A phenylalanine in a loop of the target, a response regulator from Planctomycetia, lay at the centre of this site, with both chains of the starting antibody Fv gathered around it. The target sequence may represent just one domain of the protein.

Target sequence: MGNEAIMHYGQTIGRPLEILLVEDSLLDAHTAIAALRDGEINHRLTLVRDGEEALNFLHRVGCFSRAPRPDIILLDLHLPKRDGLSVLKEVKADFSLNEIPVVVLSASDNDADQSACDDLAVESFIRKPVNFDKFVAVIRQLKQRYFLADIVLPT

Starting antibody: VH: QVQLPESGPRLVKPSETLSLTCSVSGESSGKTFPYLTWIRQHPGKGLEWIGNITQKGYTVYSPSLKTRLTISIDTSKNQFYLRLNSATAADTAVYYCARLSLKKDPRTGEVTTDTVWGQGTTVTVSS VL: DIVMTQSPLSLPVTPGEPASISCRSSQSVVDTDGHTFLDWYLQKPGQSPQLLIYLVSNRASGVPDRFSGSGSGTYFTLKISRVEAEDVGVYYCMQNVGSRFTFGQGTKVEIK

In silico complex, binder last:
Amino acid sequence: MGNEAIMHYGQTIGRPLEILLVEDSLLDAHTAIAALRDGEINHRLTLVRDGEEALNFLHRVGCFSRAPRPDIILLDLHLPKRDGLSVLKEVKADFSLNEIPVVVLSASDNDADQSACDDLAVESFIRKPVNFDKFVAVIRQLKQRYFLADIVLPT
Amino acid sequence: QVQLPESGPRLVKPSETLSLTCSVSGESSGKTFPYLTWIRQHPGKGLEWIGNITQKGYTVYSPSLKTRLTISIDTSKNQFYLRLNSATAADTAVYYCARLSLKKDPRTGEVTTDTVWGQGTTVTVSS
Amino acid sequence: DIVMTQSPLSLPVTPGEPASISCRSSQSVVDTDGHTFLDWYLQKPGQSPQLLIYLVSNRASGVPDRFSGSGSGTYFTLKISRVEAEDVGVYYCMQNVGSRFTFGQGTKVEIK
Repeated sequence: MGNEAIMHYGQTIGRPLEILLVEDSLLDAHTAIAALRDGEINHRLTLVRDGEEALNFLHRVGCFSRAPRPDIILLDLHLPKRDGLSVLKEVKADFSLNEIPVVVLSASDNDADQSACDDLAVESFIRKPVNFDKFVAVIRQLKQRYFLADIVLPT
Repeated sequence: QVQLPESGPRLVKPSETLSLTCSVSGESSGKTFPYLTWIRQHPGKGLEWIGNITQKGYTVYSPSLKTRLTISIDTSKNQFYLRLNSATAADTAVYYCARLSLKKDPRTGEVTTDTVWGQGTTVTVSS
Repeated sequence: DIVMTQSPLSLPVTPGEPASISCRSSQSVVDTDGHTFLDWYLQKPGQSPQLLIYLVSNRASGVPDRFSGSGSGTYFTLKISRVEAEDVGVYYCMQNVGSRFTFGQGTKVEIK
């Protein structure tokens, strides 16, 4: 990876935004994937479909031994057995991972999701369906807080 | 000179709650990420990790204990707590609190680790 | 969960001779930033554990240079170049990749 971008005077410019999408609904996942693919942001997206796979990805376990570090996690809390809350807590509790922003994906009419986000002080969320405008708005907010300077956003 | 004394009742009756307090005294140097940790050691056995809490209150628990376990923090008192519900004789052990502090050098990316352990307190669960 | 397996579990030693303890992890203990979170602890008789080695090979403050750590991948070694009487106790490897800690079973080092 990191091949010829390193030659730009010691600065990486325009690298893809590494996105980890945690979503068990194939319809919702494909909607998000299509929305981001059709948008004007350079990115790589990895889909995992449950919380165990998400944690294995983040800890580079098993088949994820070469997984990239995400710049952002898009996390649906409604995974089988409520694994989304466990993923969120484990990310925030980990020295290596706690600085990765987590964006919660919520159903548009689920008050329980909204209450859980409020209780956990989640920094950002997107109401499904995911579209490019919602995503860019969140990334602009996160770029100000997390200083994702390497990421080029559309105007 | 950071110290982590554990306190709490040393004899607990079966089915009651085992409760311990760890007081974190002394100052951490520099900017660190502390894991505030409970570890126990059954008689004649090795070390068993119970769980962690971060300064912001995020917890991770050992899977074998998580249904009975609560770890909490009071940063204003510099204390963190262990509560283990529904105690049984199998919970008899020496209980340690510890702080494992990690620090990343922003220039080099190098990580250093420092730890402080409490003296340990024996908790017996018996009628 | 990452299982840490030590060998041997009991290690009788003669003062002045070297000692070596191995530790295997069931999976990688390298975090997403490339740091290997493998530590060694010593619990002397009647005492709390104390940190000896962190991140594979770094000696903790105050630890004599007769202690050294090495390894990569999933196999790690603690060496004591010349065992002294004060080195008796139980040695543990521990991983702290992620938010869960796992200890090895312990290696009891005793004078014989």

All structures and outcomes here were computed, and none was checked by experiment. Residues are numbered sequentially along each chain. Antibody residues are marked HC (heavy chain) or LC (light chain), and unmarked residues belong to the target.

At the start, the central Phe95 was surrounded by HC Phe33, HC Tyr35, HC Leu102, HC Val111 and LC Phe37, with HC Tyr35 also hydrogen-bonding to its backbone. On one side, CDR-H2 rested against helical Lys92 and Ala93. On the other, CDR-L1 reached the loop residues Ser96 and Arg69. Each round mutated the best design so far, called the reference, and was compared with it.

## Round 1: LC 33

With asparagine in place of LC Asp33, predicted binding was essentially unchanged. The aspartate, in CDR-L1, had formed a salt bridge with Arg69. Asparagine, similar in size but neutral, lay against the same arginine and hydrogen-bonded to it, while a salt bridge appeared elsewhere between HC Lys104 and Glu99. A negative charge therefore seemed dispensable at LC 33. The starting design remained the reference.

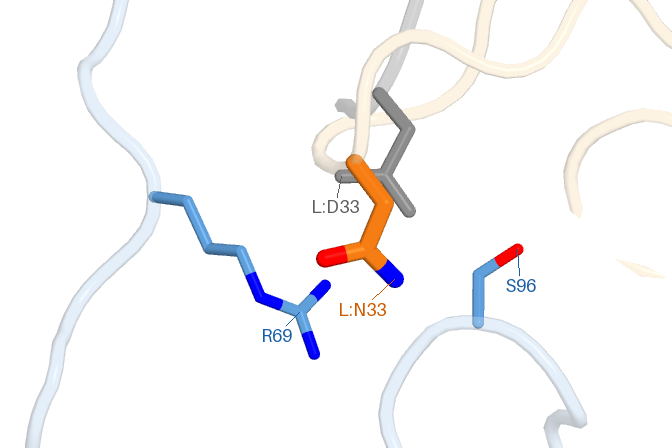
Asparagine in place of LC Asp33 near Arg69 and Ser96, with the old side chain gray, the new one orange and target residues blue. The close-ups each come from a single predicted structure, whose polar contacts are dashed; some don't hold up in repeat predictions, and the text doesn't count them.

## Round 2: HC 115

Alanine in place of HC Thr115 scored far below the reference. This CDR-H3 threonine had made no lasting contact with the target, yet the variant could not be placed on the target reliably. The contacts do not explain the loss, though the threonine may have helped shape its loop. The mutation was dropped.

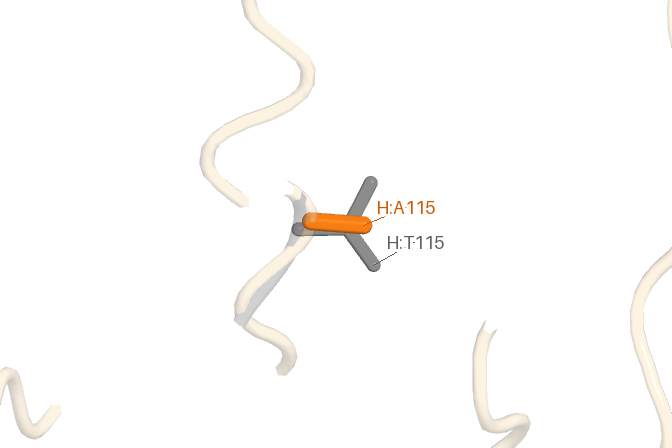
Alanine in place of HC Thr115, overlaid on the earlier design's pose, with no target residue near enough to draw.

## Round 3: HC 54 and LC 37

Leucine in place of HC Thr54, together with isoleucine in place of LC Phe37, made predicted binding much weaker. The threonine in CDR-H2 had touched Ala93, and the phenylalanine in CDR-L1 had lain against Phe95. The variant's position was too uncertain for new contacts to be read. Leucine might have crowded the helix, or the branched isoleucine might have fitted poorly, but the effects could not be separated. Neither mutation was kept.

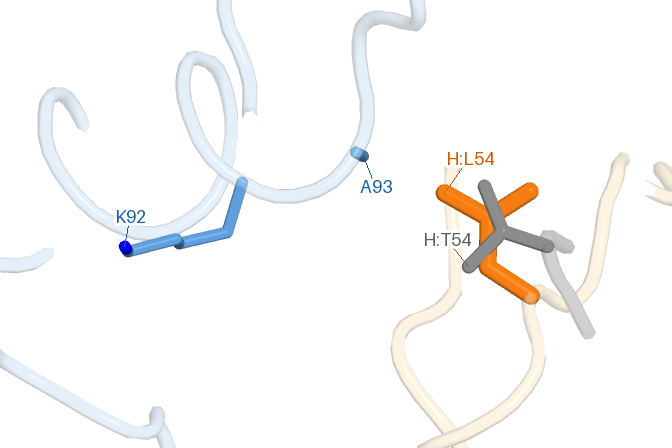
Leucine in place of HC Thr54, with Lys92 and Ala93.

## Round 4: HC 58 and HC 102

This round put tryptophan in place of HC Tyr58 and methionine in place of HC Leu102, and the modelled interface deteriorated sharply. The tyrosine in CDR-H2 had covered Lys92 and Ala93, while the leucine in CDR-H3 had helped enclose Phe95. Again no dependable binding arrangement emerged. A larger ring against the helix or a more flexible chain beside Phe95 could each have disturbed the fit. The reference stayed as it was.

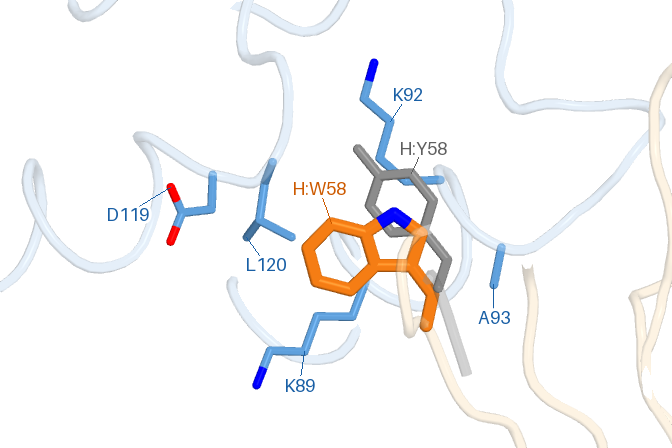
Tryptophan in place of HC Tyr58, with Lys89, Lys92, Ala93, Asp119 and Leu120.

## Round 5: HC 100 and LC 32

A design with isoleucine in place of both HC Leu100 and LC Thr32 was predicted to bind far more tightly. HC 100, in CDR-H3, had no persistent target contact before or after. In CDR-L1, however, the threonine had met only Arg69, whereas LC Ile32 nestled among Leu58, Arg60, Pro68 and Arg69 and made a backbone hydrogen bond to Arg60.

Leucine, proline and the hydrocarbon stems of arginines offer nonpolar surface that suits isoleucine. That made LC 32 the likelier source of the gain, although this round alone could not establish it. Both mutations entered the reference.

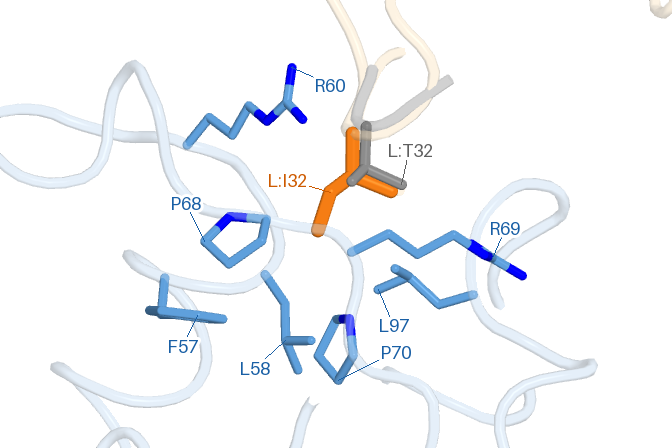
Isoleucine in place of LC Thr32, with Phe57, Leu58, Arg60, Pro68, Arg69, Pro70 and Leu97.

## Round 6: LC 37

Tryptophan in place of LC Phe37 scored about level with the reference. The larger ring leaned on Phe95 as the smaller one had. Nearby, the backbone hydrogen bond to Arg60 passed from LC Ile32 to LC Asp31, which lost its close fit against Ser96. Extra aromatic surface was apparently tolerated without being useful, and it was not carried forward.

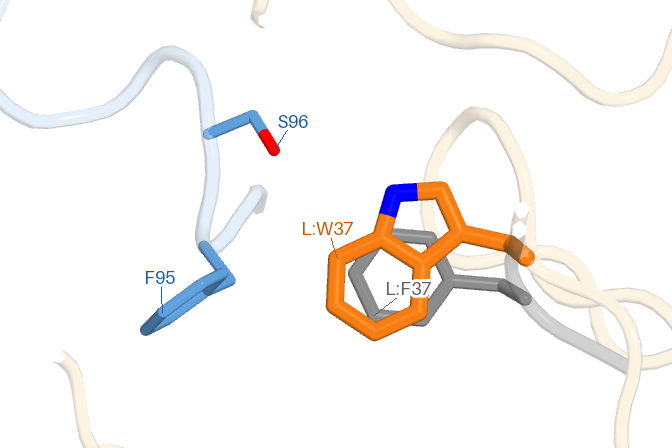
Tryptophan in place of LC Phe37, with Phe95 and Ser96.

## Round 7: LC 37 and LC 99

The modelled interface improved with methionine in place of LC Phe37 and alanine in place of LC Ser99. Unlike the phenylalanine, the methionine had no consistent contact with Phe95 or any other target residue. In CDR-L3, the alanine stayed against Asp94 but lacked the backbone hydrogen bond seen with serine. Meanwhile, LC Ile32 extended its contacts to Ala67 and Leu97.

Both mutated positions thus gave up an interaction, perhaps letting CDR-L1 settle more closely into the target's loops. Neither mutation could be credited alone, and both were kept.

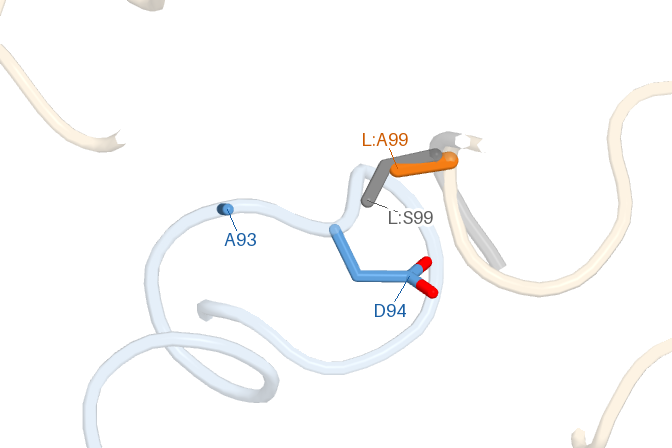
Alanine in place of LC Ser99, with Ala93 and Asp94.

## Round 8: HC 54 and LC 100

Tyrosine in place of HC Thr54, paired with leucine in place of LC Arg100, was greatly inferior by the score. The threonine had sat against Ala93. The arginine, in CDR-L3, had formed a salt bridge with Glu90, although it also lay near the similarly charged Arg82. The variant gave no trustworthy model of the complex.

Leucine cannot make that salt bridge, and tyrosine may have been too large beside Ala93. Crowding would also fit round 3, but HC 54 had been changed alongside another residue both times. The pair was discarded.

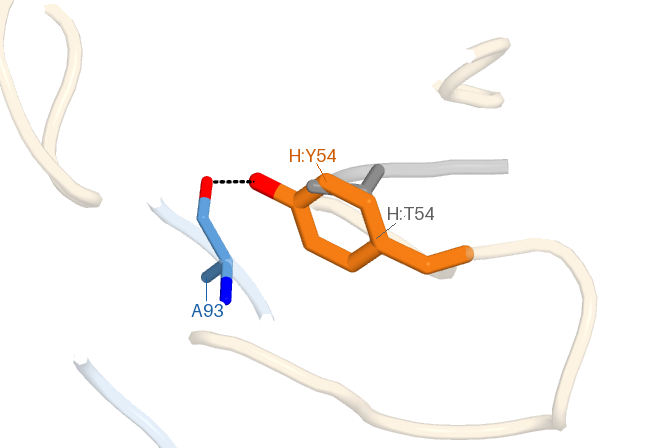
Tyrosine in place of HC Thr54, with Ala93.

## Round 9: HC 33 and LC 33

Predicted binding was much weaker with tyrosine in place of HC Phe33 and leucine in place of LC Asp33. The CDR-H1 phenylalanine had contacted Ala93, Asp94, Phe95 and Asn98. Tyrosine gave up Ala93 and added a hydrogen bond to the Lys92 backbone. The leucine touched Arg69 and Ser96 but could not replace the aspartate's salt bridge.

Hydrogen bonds also disappeared elsewhere, from HC Tyr58 to the Leu120 backbone, from LC Asp31 to Ser96, and from the LC Ile32 backbone to Arg60. The added hydroxyl may have shifted the antibody, or LC 33 may have needed a polar group. Neither mutation was retained.

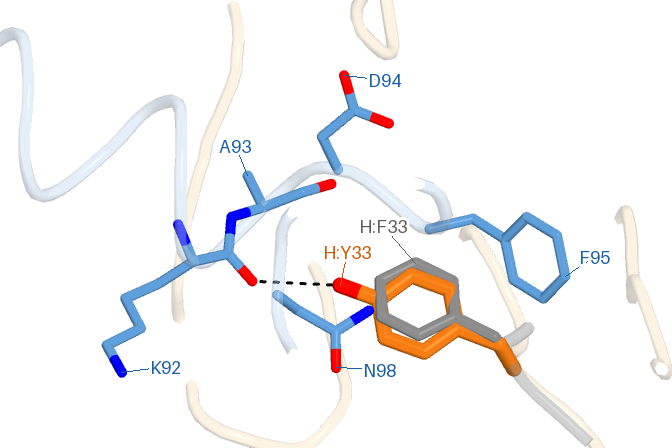
Tyrosine in place of HC Phe33, with Lys92, Ala93, Asp94, Phe95 and Asn98.

## Round 10: LC 98

Alanine in place of LC Gly98 made no appreciable difference to predicted binding. The CDR-L3 glycine had only grazed His59, Glu90 and Asp94. With an added methyl group, the residue rested on His59, and LC Arg100 no longer lay close to Arg82. Although both changes looked helpful, they brought no clear gain, and glycine stayed.

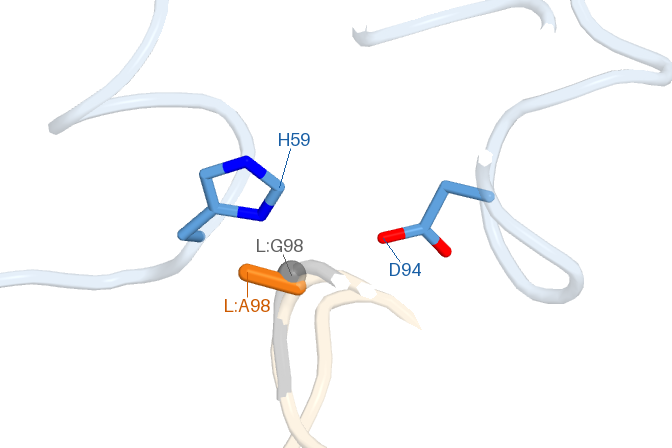
Alanine in place of LC Gly98, with His59 and Asp94.

## Round 11: LC 33

Asparagine in place of LC Asp33, tried on the current reference, scored above it. The salt bridge to Arg69 again became a hydrogen bond, but this time the asparagine also hydrogen-bonded to the Ser96 backbone. Its amide can both donate and accept hydrogen bonds, whereas a charged aspartate side chain only accepts them.

The same mutation had been neutral in round 1, so the intervening mutations had probably positioned CDR-L1 where the amide could reach both partners. This design became the reference.

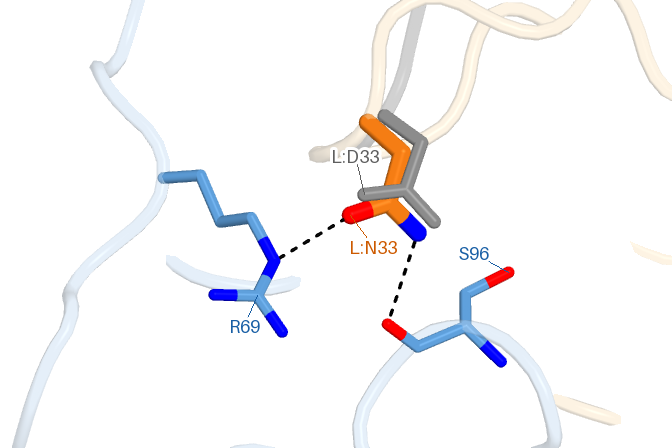
Asparagine in place of LC Asp33, with Arg69 and Ser96.

## Round 12: HC 58

With phenylalanine in place of HC Tyr58, predicted binding held roughly steady. Removing the hydroxyl cost the hydrogen bond to the Leu120 backbone, but the ring still covered Lys92, Ala93 and Leu120 and now reached Lys89. The ring appeared to matter more than its hydroxyl on this helical surface. The reference kept its tyrosine.

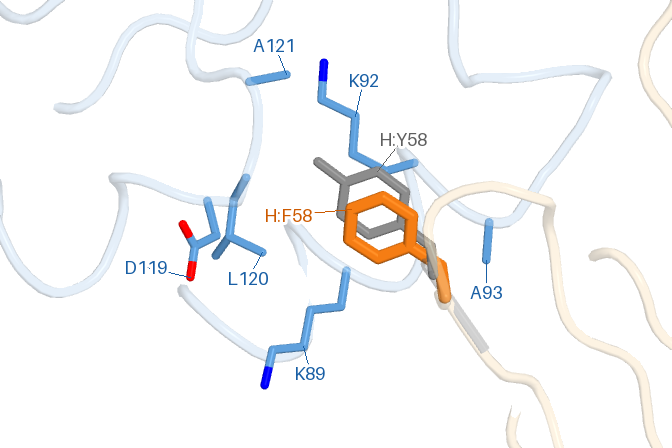
Phenylalanine in place of HC Tyr58, with Lys89, Lys92, Ala93, Asp119, Leu120 and Ala121.

## Round 13: LC 32

Threonine in place of LC Ile32, a return to the starting residue, was predicted to bind far more weakly. The isoleucine had fitted among Leu58, Arg60, Ala67, Pro68, Arg69, Pro70 and Leu97. The smaller, more polar threonine retained only Arg69, and the backbone hydrogen bonds to Arg60 from both LC 31 and LC 32 were lost. New contacts elsewhere, including a salt bridge between HC Lys104 and Glu99, did not compensate.

This single mutation isolated the importance of LC Ile32 and supported it as the main source of the gain in round 5. The isoleucine stayed.

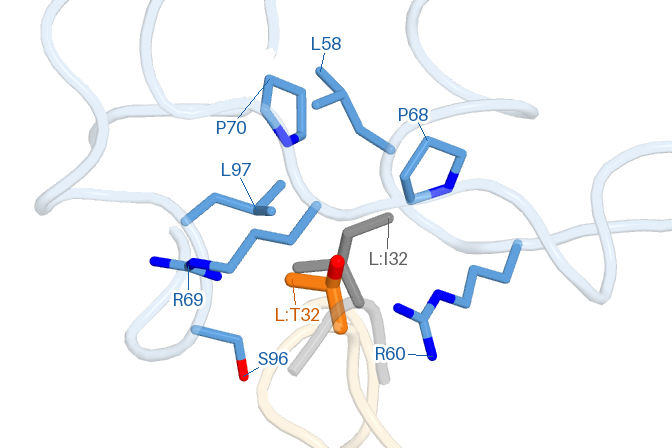
Threonine in place of LC Ile32, with Leu58, Arg60, Pro68, Arg69, Pro70, Ser96 and Leu97.

## Round 14: HC 104 and LC 30

The modelled interface deteriorated with arginine in place of HC Lys104 and proline in place of LC Val30. The CDR-H3 lysine had only brushed Phe95, whereas the arginine lay against it and formed a salt bridge with Glu99. LC 30 skimmed Arg60 as either residue. These contacts do not account for the decline. Proline restricts the backbone and may have strained CDR-L1 near LC Ile32, but it was not tested alone. Both mutations were dropped.

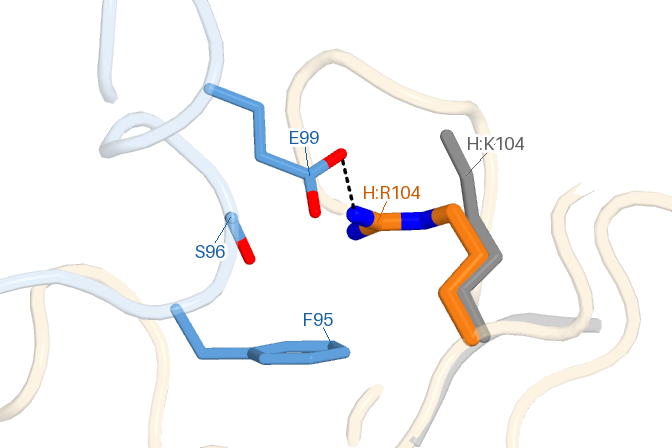
Arginine in place of HC Lys104, with Phe95, Ser96 and Glu99.

## The resulting design

The best design was the one from round 11, which carried HC Ile100, LC Ile32, LC Asn33, LC Met37 and LC Ala99. It scored far above the starting antibody, and its interface was predicted with confidence.

Final antibody: VH: QVQLPESGPRLVKPSETLSLTCSVSGESSGKTFPYLTWIRQHPGKGLEWIGNITQKGYTVYSPSLKTRLTISIDTSKNQFYLRLNSATAADTAVYYCARISLKKDPRTGEVTTDTVWGQGTTVTVSS VL: DIVMTQSPLSLPVTPGEPASISCRSSQSVVDINGHTMLDWYLQKPGQSPQLLIYLVSNRASGVPDRFSGSGSGTYFTLKISRVEAEDVGVYYCMQNVGARFTFGQGTKVEIK

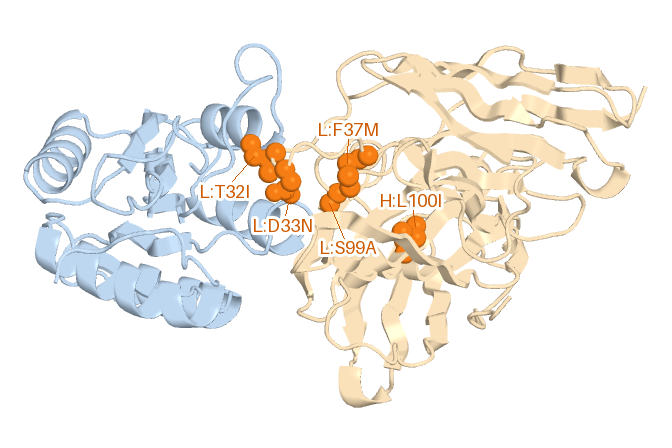
The whole final complex, with the target pale blue, the antibody pale orange and side chains that differ from the start as orange spheres.

The predictions favored a largely nonpolar enclosure for Phe95, built from HC Phe33, HC Tyr35, HC Leu102 and HC Val111, with no need for an aromatic ring at LC 37. Their clearest preference was for hydrophobic isoleucine at LC 32, filling the pocket lined by Leu58, Arg60, Ala67 to Pro70 and Leu97. Once that pocket was filled, they favored a neutral amide at LC 33 linking Arg69 and Ser96, alongside the hydrogen bonds of LC Asp31. On the helical side, either tyrosine or phenylalanine served at HC 58, and the best design kept a small residue at HC 54 and the salt bridge from LC Arg100 to Glu90.

The models argued directly against threonine at LC 32 and against alanine at HC 115, even though the latter position lay away from the target. Bulkier residues at HC 54, tryptophan at HC 58, methionine at HC 102, tyrosine at HC 33, proline at LC 30, isoleucine at LC 37 and leucine at LC 33 or LC 100 call for caution, though each was seen only in a pair. A salt bridge from HC 104 to Glu99 never came with stronger predicted binding.